# Nanobody substitutions at a helix end on acylphosphatase

The end of a helix poses a mixed chemical problem for a binder. Its nonpolar side chains offer surface to bury, but its last turn exposes backbone groups that need hydrogen-bond partners once water is displaced. The site reviewed here, on an acylphosphatase from Pseudomonadota, combined such a helix end with loops bearing glycine and aspartate. All structures and binding effects described here were predicted by computation, and none was measured.

Target sequence: MQFQNILQFDKARWMMAKRLTIEGRVQGVGYRASFAGTALALGLAGWVRNRRNGAVEACIDGDAAAIETIILWAKRGPPAALVRNVTIEDAGELLLSDGSFKILPTQ

Starting nanobody (VHH): QGQLVESGGGLVQPGGSLRLSCADAGDKSSADTVAWYRQAPGKERELVARIARDGSIWYADFVKGRFTISRDNAKSTLYLQMNSLKPEDTAMYYCARFDLDGGGNPSEYWGQGTRVTVSA

Here is the predicted structure of the unmutated complex.
Amino acid sequence: MQFQNILQFDKARWMMAKRLTIEGRVQGVGYRASFAGTALALGLAGWVRNRRNGAVEACIDGDAAAIETIILWAKRGPPAALVRNVTIEDAGELLLSDGSFKILPTQ
Amino acid sequence: QGQLVESGGGLVQPGGSLRLSCADAGDKSSADTVAWYRQAPGKERELVARIARDGSIWYADFVKGRFTISRDNAKSTLYLQMNSLKPEDTAMYYCARFDLDGGGNPSEYWGQGTRVTVSA
């Protein structure tokens, strides 16, 4: 019986969620809205928000190819953005029961 | 750009079934993500089910195997088969499509909704 292995496989698959820290001229330029629209079009779950230090922060979960696609987009951003750096970290286990993508309040 | 048009809503008793359809006459350049949302009176709109552009399907926890989302790409039509309906499923149901163009610009399209009422 491999019930525990099946649960381990499913859990490990969703532990590919990513946290992005995006630095540069990335606030006040439509970055969050464009990020959210891109995430929705790719079928990704998670959130995006401004940070008080001037960065944009996001958490994304979903298909690996879709995550790679939005990361490449994040390095460029919308036309008015000037992205200097994108730091990518594993987000650990991400429980997104509602499946949505949301813009969260500034922190 | 066409409009998303939902149909198939109506009044049904608890335990009944309905099949919602969403006709999408819009001009599409690539695969997109399509979804059903619902909004009950006094509540926020919530995601019911989604087919991502890679074909993967996601269902909200409240669905509990009762609904099936499907898509007929040849007819540009999205479906939601709803079985074992409960009074809690009473809501306006909306279909949505989320696109990226060739330059990576996102767009979203929504229908006007179709009403589902589940009552004895």

Residues are numbered sequentially along each chain, without an antibody scheme. In the starting complex, the binder's CDR1 and CDR3 loops lay against the target helix between Gly37 and Leu42, while CDR2 met the helix end and the target loops carrying Gly43, Asp63, Asp98 and Gly99. Each mutant was made from, and compared with, the best design up to that point, called the template.

## CDR3 along the helix

The first mutant carried Phe98→Tyr, at a binder ring that rested on target Leu40 and Ala41. The substitution yielded a binder predicted to grip the target far less firmly than the template. No reliable bound arrangement emerged. Tyrosine adds only a hydroxyl, so the likely cause was a lack of room, or of a polar partner, at the tip of the ring.

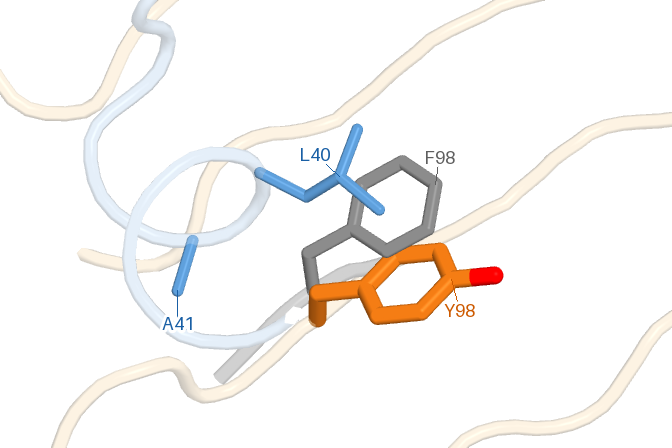
Phe98→Tyr overlaid on the template's pose near target Leu40 and Ala41, with the old side chain gray, the new one orange and target residues blue. Throughout, dashed lines are the polar contacts of just the one model drawn; the text counts only contacts that most of the models share.

Leu100→Tyr replaced a binder side chain that lay against target Thr38, Ala41 and Leu42. For this binder, the change severely hindered predicted binding. The mutant could not be placed with confidence, perhaps because a long, rigid ring did not fit where leucine had nestled against the helix.

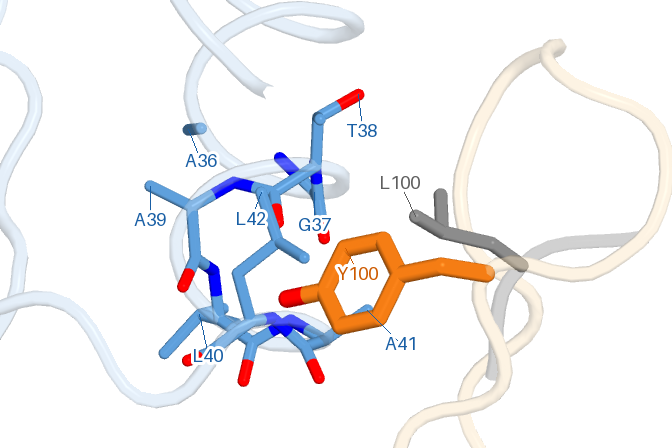
Leu100→Tyr overlaid on the template's pose, beside target residues Ala36 through Leu42.

Between those positions, Asp99→Val altered a binder residue that only grazed target Ala41. In silico, the mutant's affinity improved greatly over the template, and it became the new template. Valine made the same marginal contact, so direct contacts did not explain the gain. Removing a charge beside the interface may have lowered the cost of shedding water, or the branched side chain may have steadied CDR3.

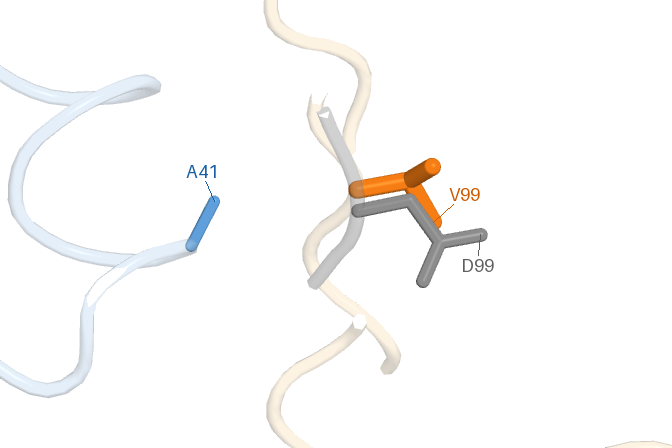
Asp99→Val beside target Ala41.

## CDR2 and the flanks of the site

Arg53→Pro and Trp58→Phe were made together in CDR2, where the arginine had leaned on target Leu42 and the tryptophan had covered target Asp98 and Gly99. With both engineered in, the binder was predicted to be a tighter partner, and both were carried forward. The new residues kept the same neighbors, while binder Thr33 gained hydrogen bonds to the backbone of target Leu40 and Gly43, plus a main-chain bond with Ala41. The smaller side chains may have let CDR1 settle onto the helix end, though neither substitution could be credited alone.

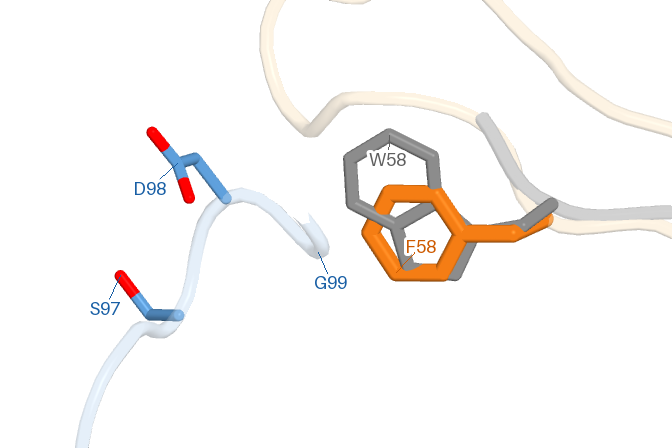
Trp58→Phe beside target Ser97, Asp98 and Gly99.

On the CDR3 flank, Pro106→Thr changed a residue that now touched target Ser34 and Gly37. The resulting binder was expected to hold the target less firmly than the template. Threonine contacted target Gly37 and Thr38, and the hydrogen bond from the backbone of binder Gly104 to target Trp73 disappeared. Proline's constrained ring had probably helped to hold the loop in shape for that bond.

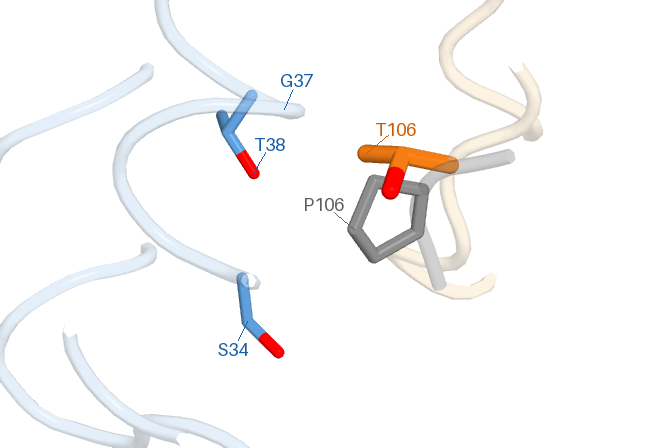
Pro106→Thr with target Ser34, Gly37 and Thr38.

The next mutant combined Asp32→Phe, at a CDR1 residue that brushed target Ala41, with Phe58→Gln, at the ring over target Asp98 and Gly99. The pair strongly hindered modelled binding, and no dependable complex was obtained. Glutamine would lack the flat face that suits packing against glycine, but the added bulk at binder position 32 could equally have been responsible.

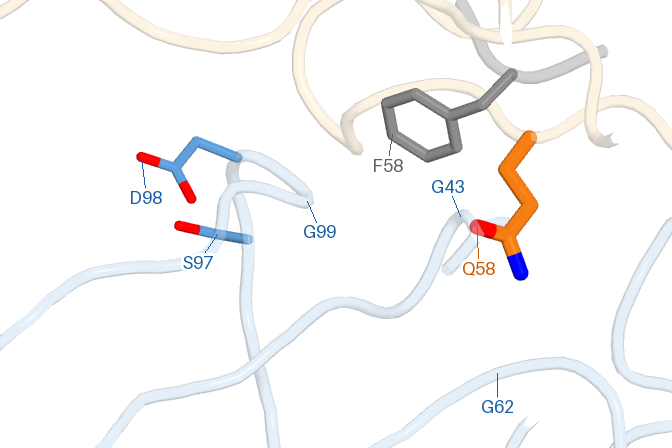
Phe58→Gln with target Gly43, Gly62, Ser97, Asp98 and Gly99.

Gly103→Tyr put a side chain on a CDR3 residue whose backbone had hydrogen-bonded to target Arg76. The mutant's computed affinity was about on par with the template, which was retained. The hydrogen bond was gone, and tyrosine made only glancing contact with that arginine. This suggested a peripheral position, where the bond was either worth little or readily offset.

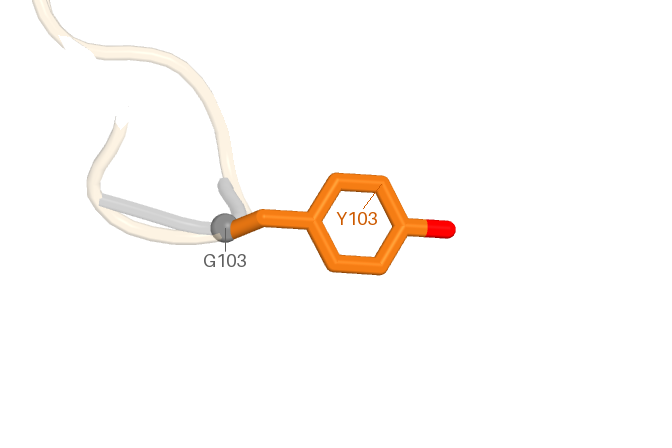
Gly103→Tyr, with no target residue near enough to be drawn.

Pro53→Ile returned to the CDR2 residue lying on target Leu42. With isoleucine there, the binder was predicted to be a much looser partner. The Leu42 contact survived, but binder Thr33 lost its hydrogen bond to target Leu40, its main-chain bond with Ala41 and its packing against Gly43. Those two bonds had also been absent with arginine at position 53, so the compact proline probably mattered through the way it let CDR1 sit.

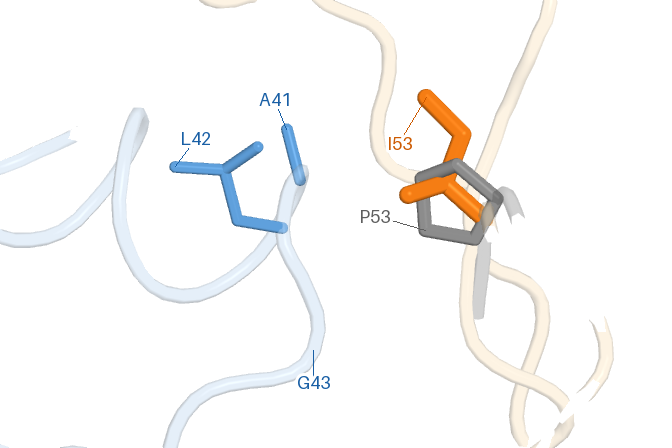
Pro53→Ile beside target Ala41, Leu42 and Gly43.

## The helix end and its surroundings

Arg50→Ala was paired with Gly104→Gln. Binder Arg50 had lain against target Gly43 and hydrogen-bonded to the backbone of both Gly43 and Gly99, while binder Gly104 had bonded through its backbone to target Trp73. The pair gave a binder whose predicted grip was far weaker than the template's. No convincing pose was found. Alanine could not have bridged the two target loops, and glutamine may also have distorted the glycine-rich turn in CDR3.

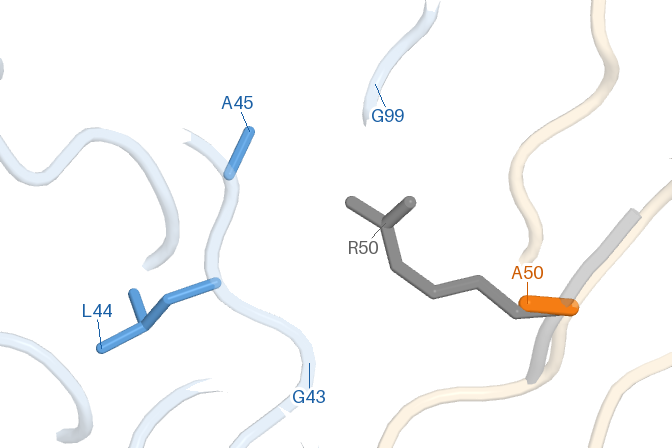
Arg50→Ala overlaid on the template's pose, with target Gly43, Leu44, Ala45 and Gly99.

Thr33→Tyr came with Asp54→Asn. The binder's threonine had hydrogen-bonded to the backbone of target Leu40, Ala41 and Gly43, and its aspartate had sat near the like charge of target Asp63. Together the substitutions greatly hindered predicted binding, leaving the binder without a well-defined position. Asparagine should have eased the repulsion, so the likelier problem was a large ring in threonine's tight space, although the two effects were not separated.

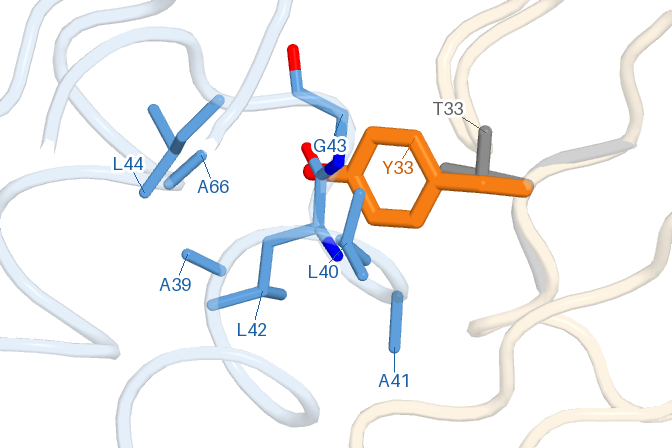
Thr33→Tyr overlaid on the template's pose, with target Ala39 through Leu44 and Ala66.

Another mutant joined Thr33→Ala, at the same helix-end contact, to Gly103→Glu, at the backbone link to target Arg76. In silico, its affinity declined sharply relative to the template. The binder adopted a different pose, in which Ala33 touched target Leu40 and Glu103 had no consistent partner. Since binder position 103 had tolerated tyrosine, loss of the threonine hydroxyl was the more plausible cause, but the new negative charge could have contributed.

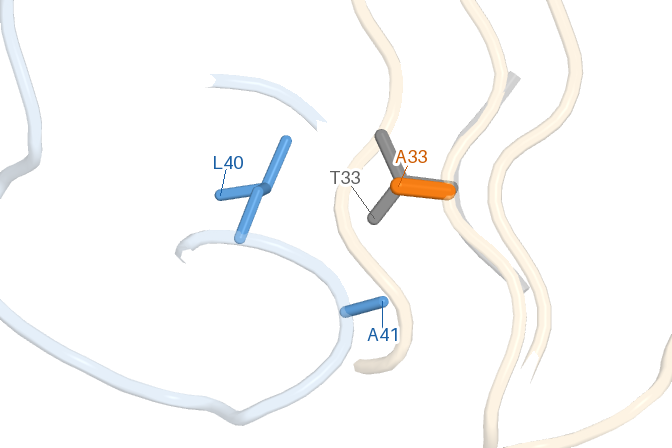
Thr33→Ala near target Leu40 and Ala41, with the template overlaid on the mutant's pose.

Thr33→Phe and Pro106→His changed binder contacts at two points on the helix, the threonine at its end and the proline at target Ser34 and Gly37. Carrying both, the binder was modelled as a far looser partner, with no trustworthy pose. Phenylalanine has no hydroxyl to offer the target backbone, and histidine lacks proline's constraint, so either could have done harm.

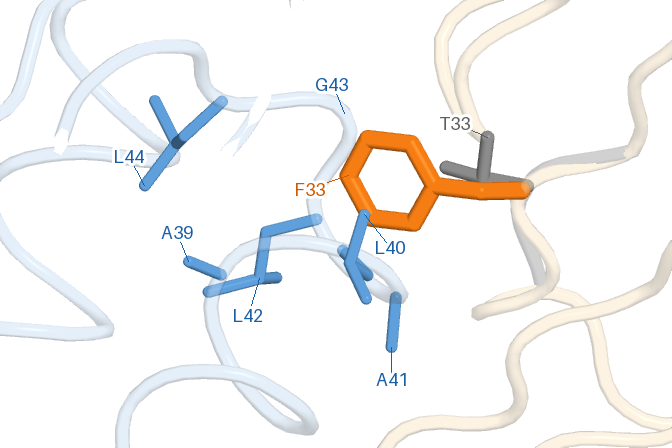
Thr33→Phe overlaid on the template's pose, beside target Ala39 through Leu44.

In CDR2, Arg50→Gly replaced the bridge between target Gly43 and Gly99, and Phe58→Trp restored the starting ring over target Asp98 and Gly99. This yielded a binder expected to grip much less firmly than the template. Its placement on the target was uncertain. Tryptophan had been compatible with the starting interface, which pointed to the missing arginine as the larger problem without proving it.

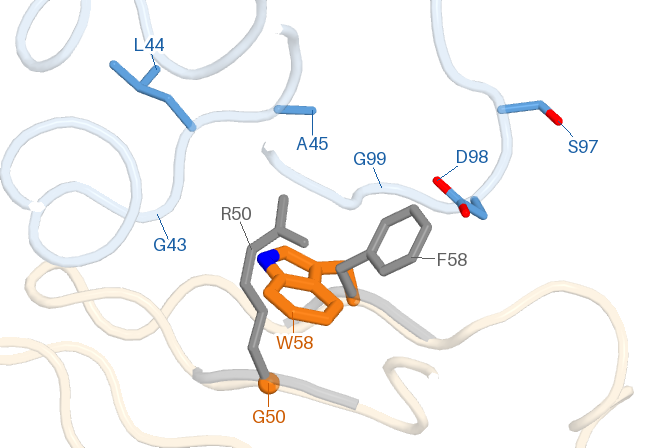
Phe58→Trp and Arg50→Gly overlaid on the template's pose, with target Gly43 through Ala45 and Ser97 through Gly99.

In CDR3, Phe98→Ile and Gly103→Asp altered the ring on target Leu40 and Ala41 and the glycine bonded to target Arg76. For this binder, the combination was a major hindrance to computed binding, and no clear binding mode remained. Isoleucine is nonpolar but may have lacked the ring's reach and flat shape. A penalty for an acid at binder position 103 again could not be excluded.

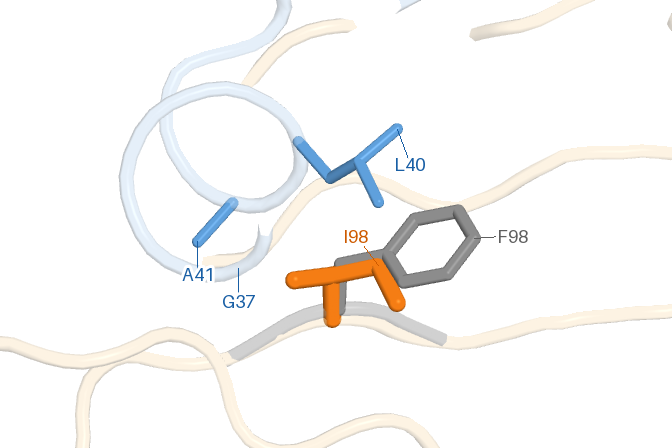
Phe98→Ile overlaid on the template's pose, with target Gly37, Leu40 and Ala41.

Thr33→Arg and Leu100→Ala replaced the binder's threonine at the helix end and a leucine then resting on target Thr38 and Leu42. The mutant's calculated affinity fell far below the template's. The complex could not be modelled reliably. Arginine can donate hydrogen bonds but was probably too long to make threonine's close ones, while alanine would have covered less of the helix.

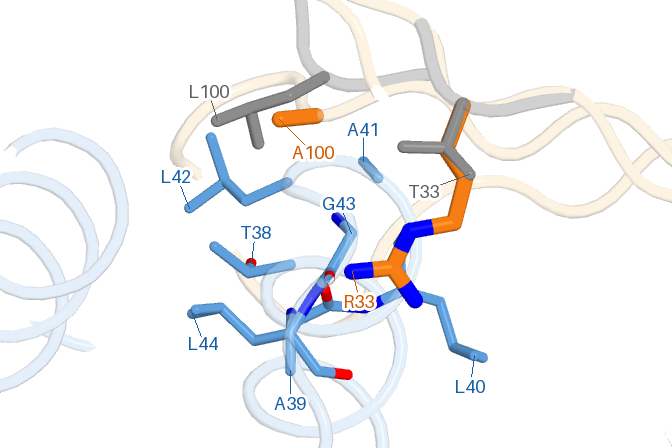
Thr33→Arg and Leu100→Ala overlaid on the template's pose, beside target Thr38 through Leu44.

## The loops at target Asp63 and Gly43

Ala31→Ile changed a CDR1 residue with no persistent target contact, and Asp54→Ser changed the CDR2 acid near target Asp63. With the two built in, the binder was predicted to be a tighter partner, and this mutant became the template. Binder Ser54 and Ser56 both now hydrogen-bonded to target Asp63. Binder Ile31 lightly touched target Ala41 and Leu42, while binder Leu100 lost its contact with Leu42. Trading charge repulsion for hydrogen bonds was the most natural explanation, though the isoleucine's share was unknown.

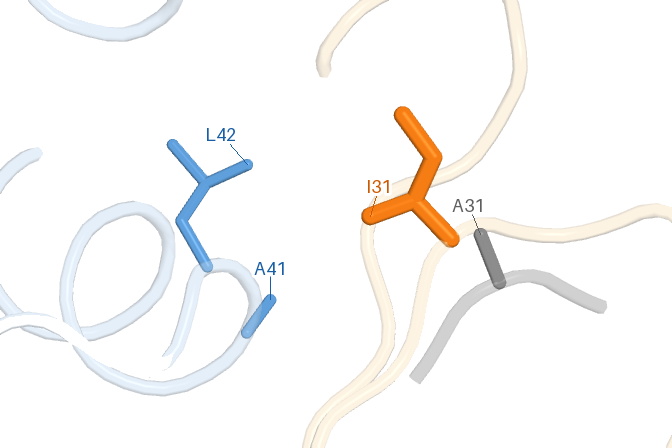
Ala31→Ile beside target Ala41 and Leu42.

Arg50→Trp and Ser54→Asn replaced the binder's hydrogen-bond donors to the backbone of target Gly43 and Gly99 and to target Asp63, respectively. They yielded a binder predicted to hold the target far less firmly than the template. The pose changed, with Trp50 lying against target Ala36, Leu40 and Phe101 and Asn54 making no lasting contact. Tryptophan probably could not reproduce arginine's bridge, and its new packing apparently did not make up for what the two substitutions removed.

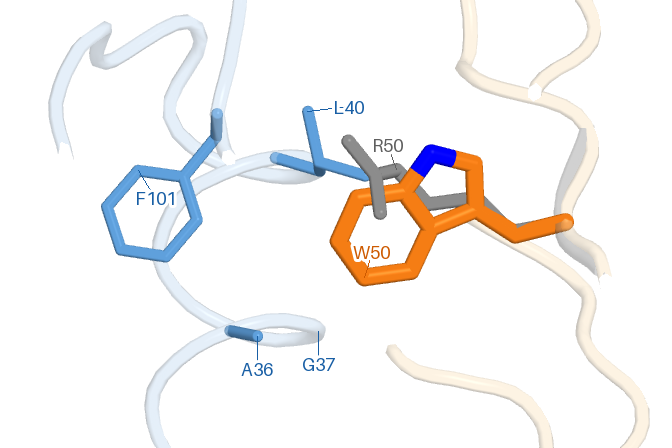
Arg50→Trp with target Ala36, Gly37, Leu40 and Phe101, the template being overlaid on the mutant's pose.

## The whole interface

The best design of the series carried Ala31→Ile, Arg53→Pro, Asp54→Ser, Trp58→Phe and Asp99→Val. Its predicted binding was far better than that of the starting nanobody, and its interface was modelled with confidence.

Final sequence: QGQLVESGGGLVQPGGSLRLSCADAGDKSSIDTVAWYRQAPGKERELVARIAPSGSIFYADFVKGRFTISRDNAKSTLYLQMNSLKPEDTAMYYCARFVLDGGGNPSEYWGQGTRVTVSA

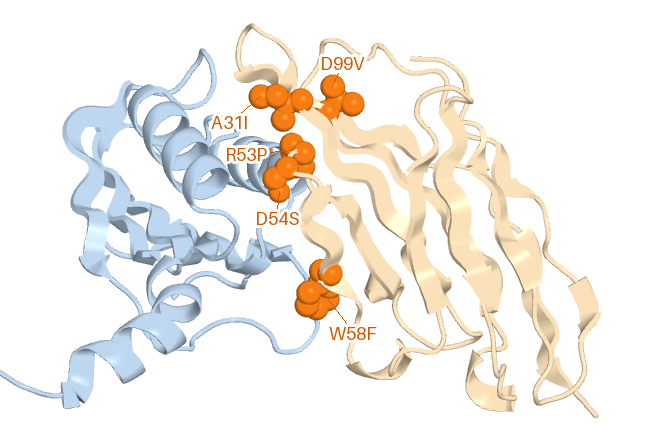
The final complex, with the target pale blue, the binder pale orange and the side chains that differ from the start shown as orange spheres.

The predictions favored a binder that satisfied the target's exposed backbone. Binder Thr33 supplied a small hydroxyl-bearing residue at target Leu40, Ala41 and Gly43, and binder Arg50 a long donor spanning target Gly43 and Gly99. Every mutant that replaced either fared far worse, although each also carried a second substitution. Opposite target Asp63, the preferred design had small neutral donors, Ser54 and Ser56, and no acid at position 54.

Around those bonds, the predictions favored closely fitted nonpolar residues. Binder Phe98 covered target Leu40 and Ala41, binder Leu100 lay on target Thr38, and the binder's Phe58 ring covered target Asp98 and Gly99, with framework Leu47 also on that glycine. Proline was preferred at binder positions 53 and 106, and valine over aspartate at 99, possibly because they positioned other residues. Binder position 103 accepted tyrosine without benefit. The changes to avoid, on this computed evidence, were tyrosine at binder position 98 or 100, loss of either proline and, less certainly, loss of the ring at 58 or 98 or any replacement of Thr33 or Arg50.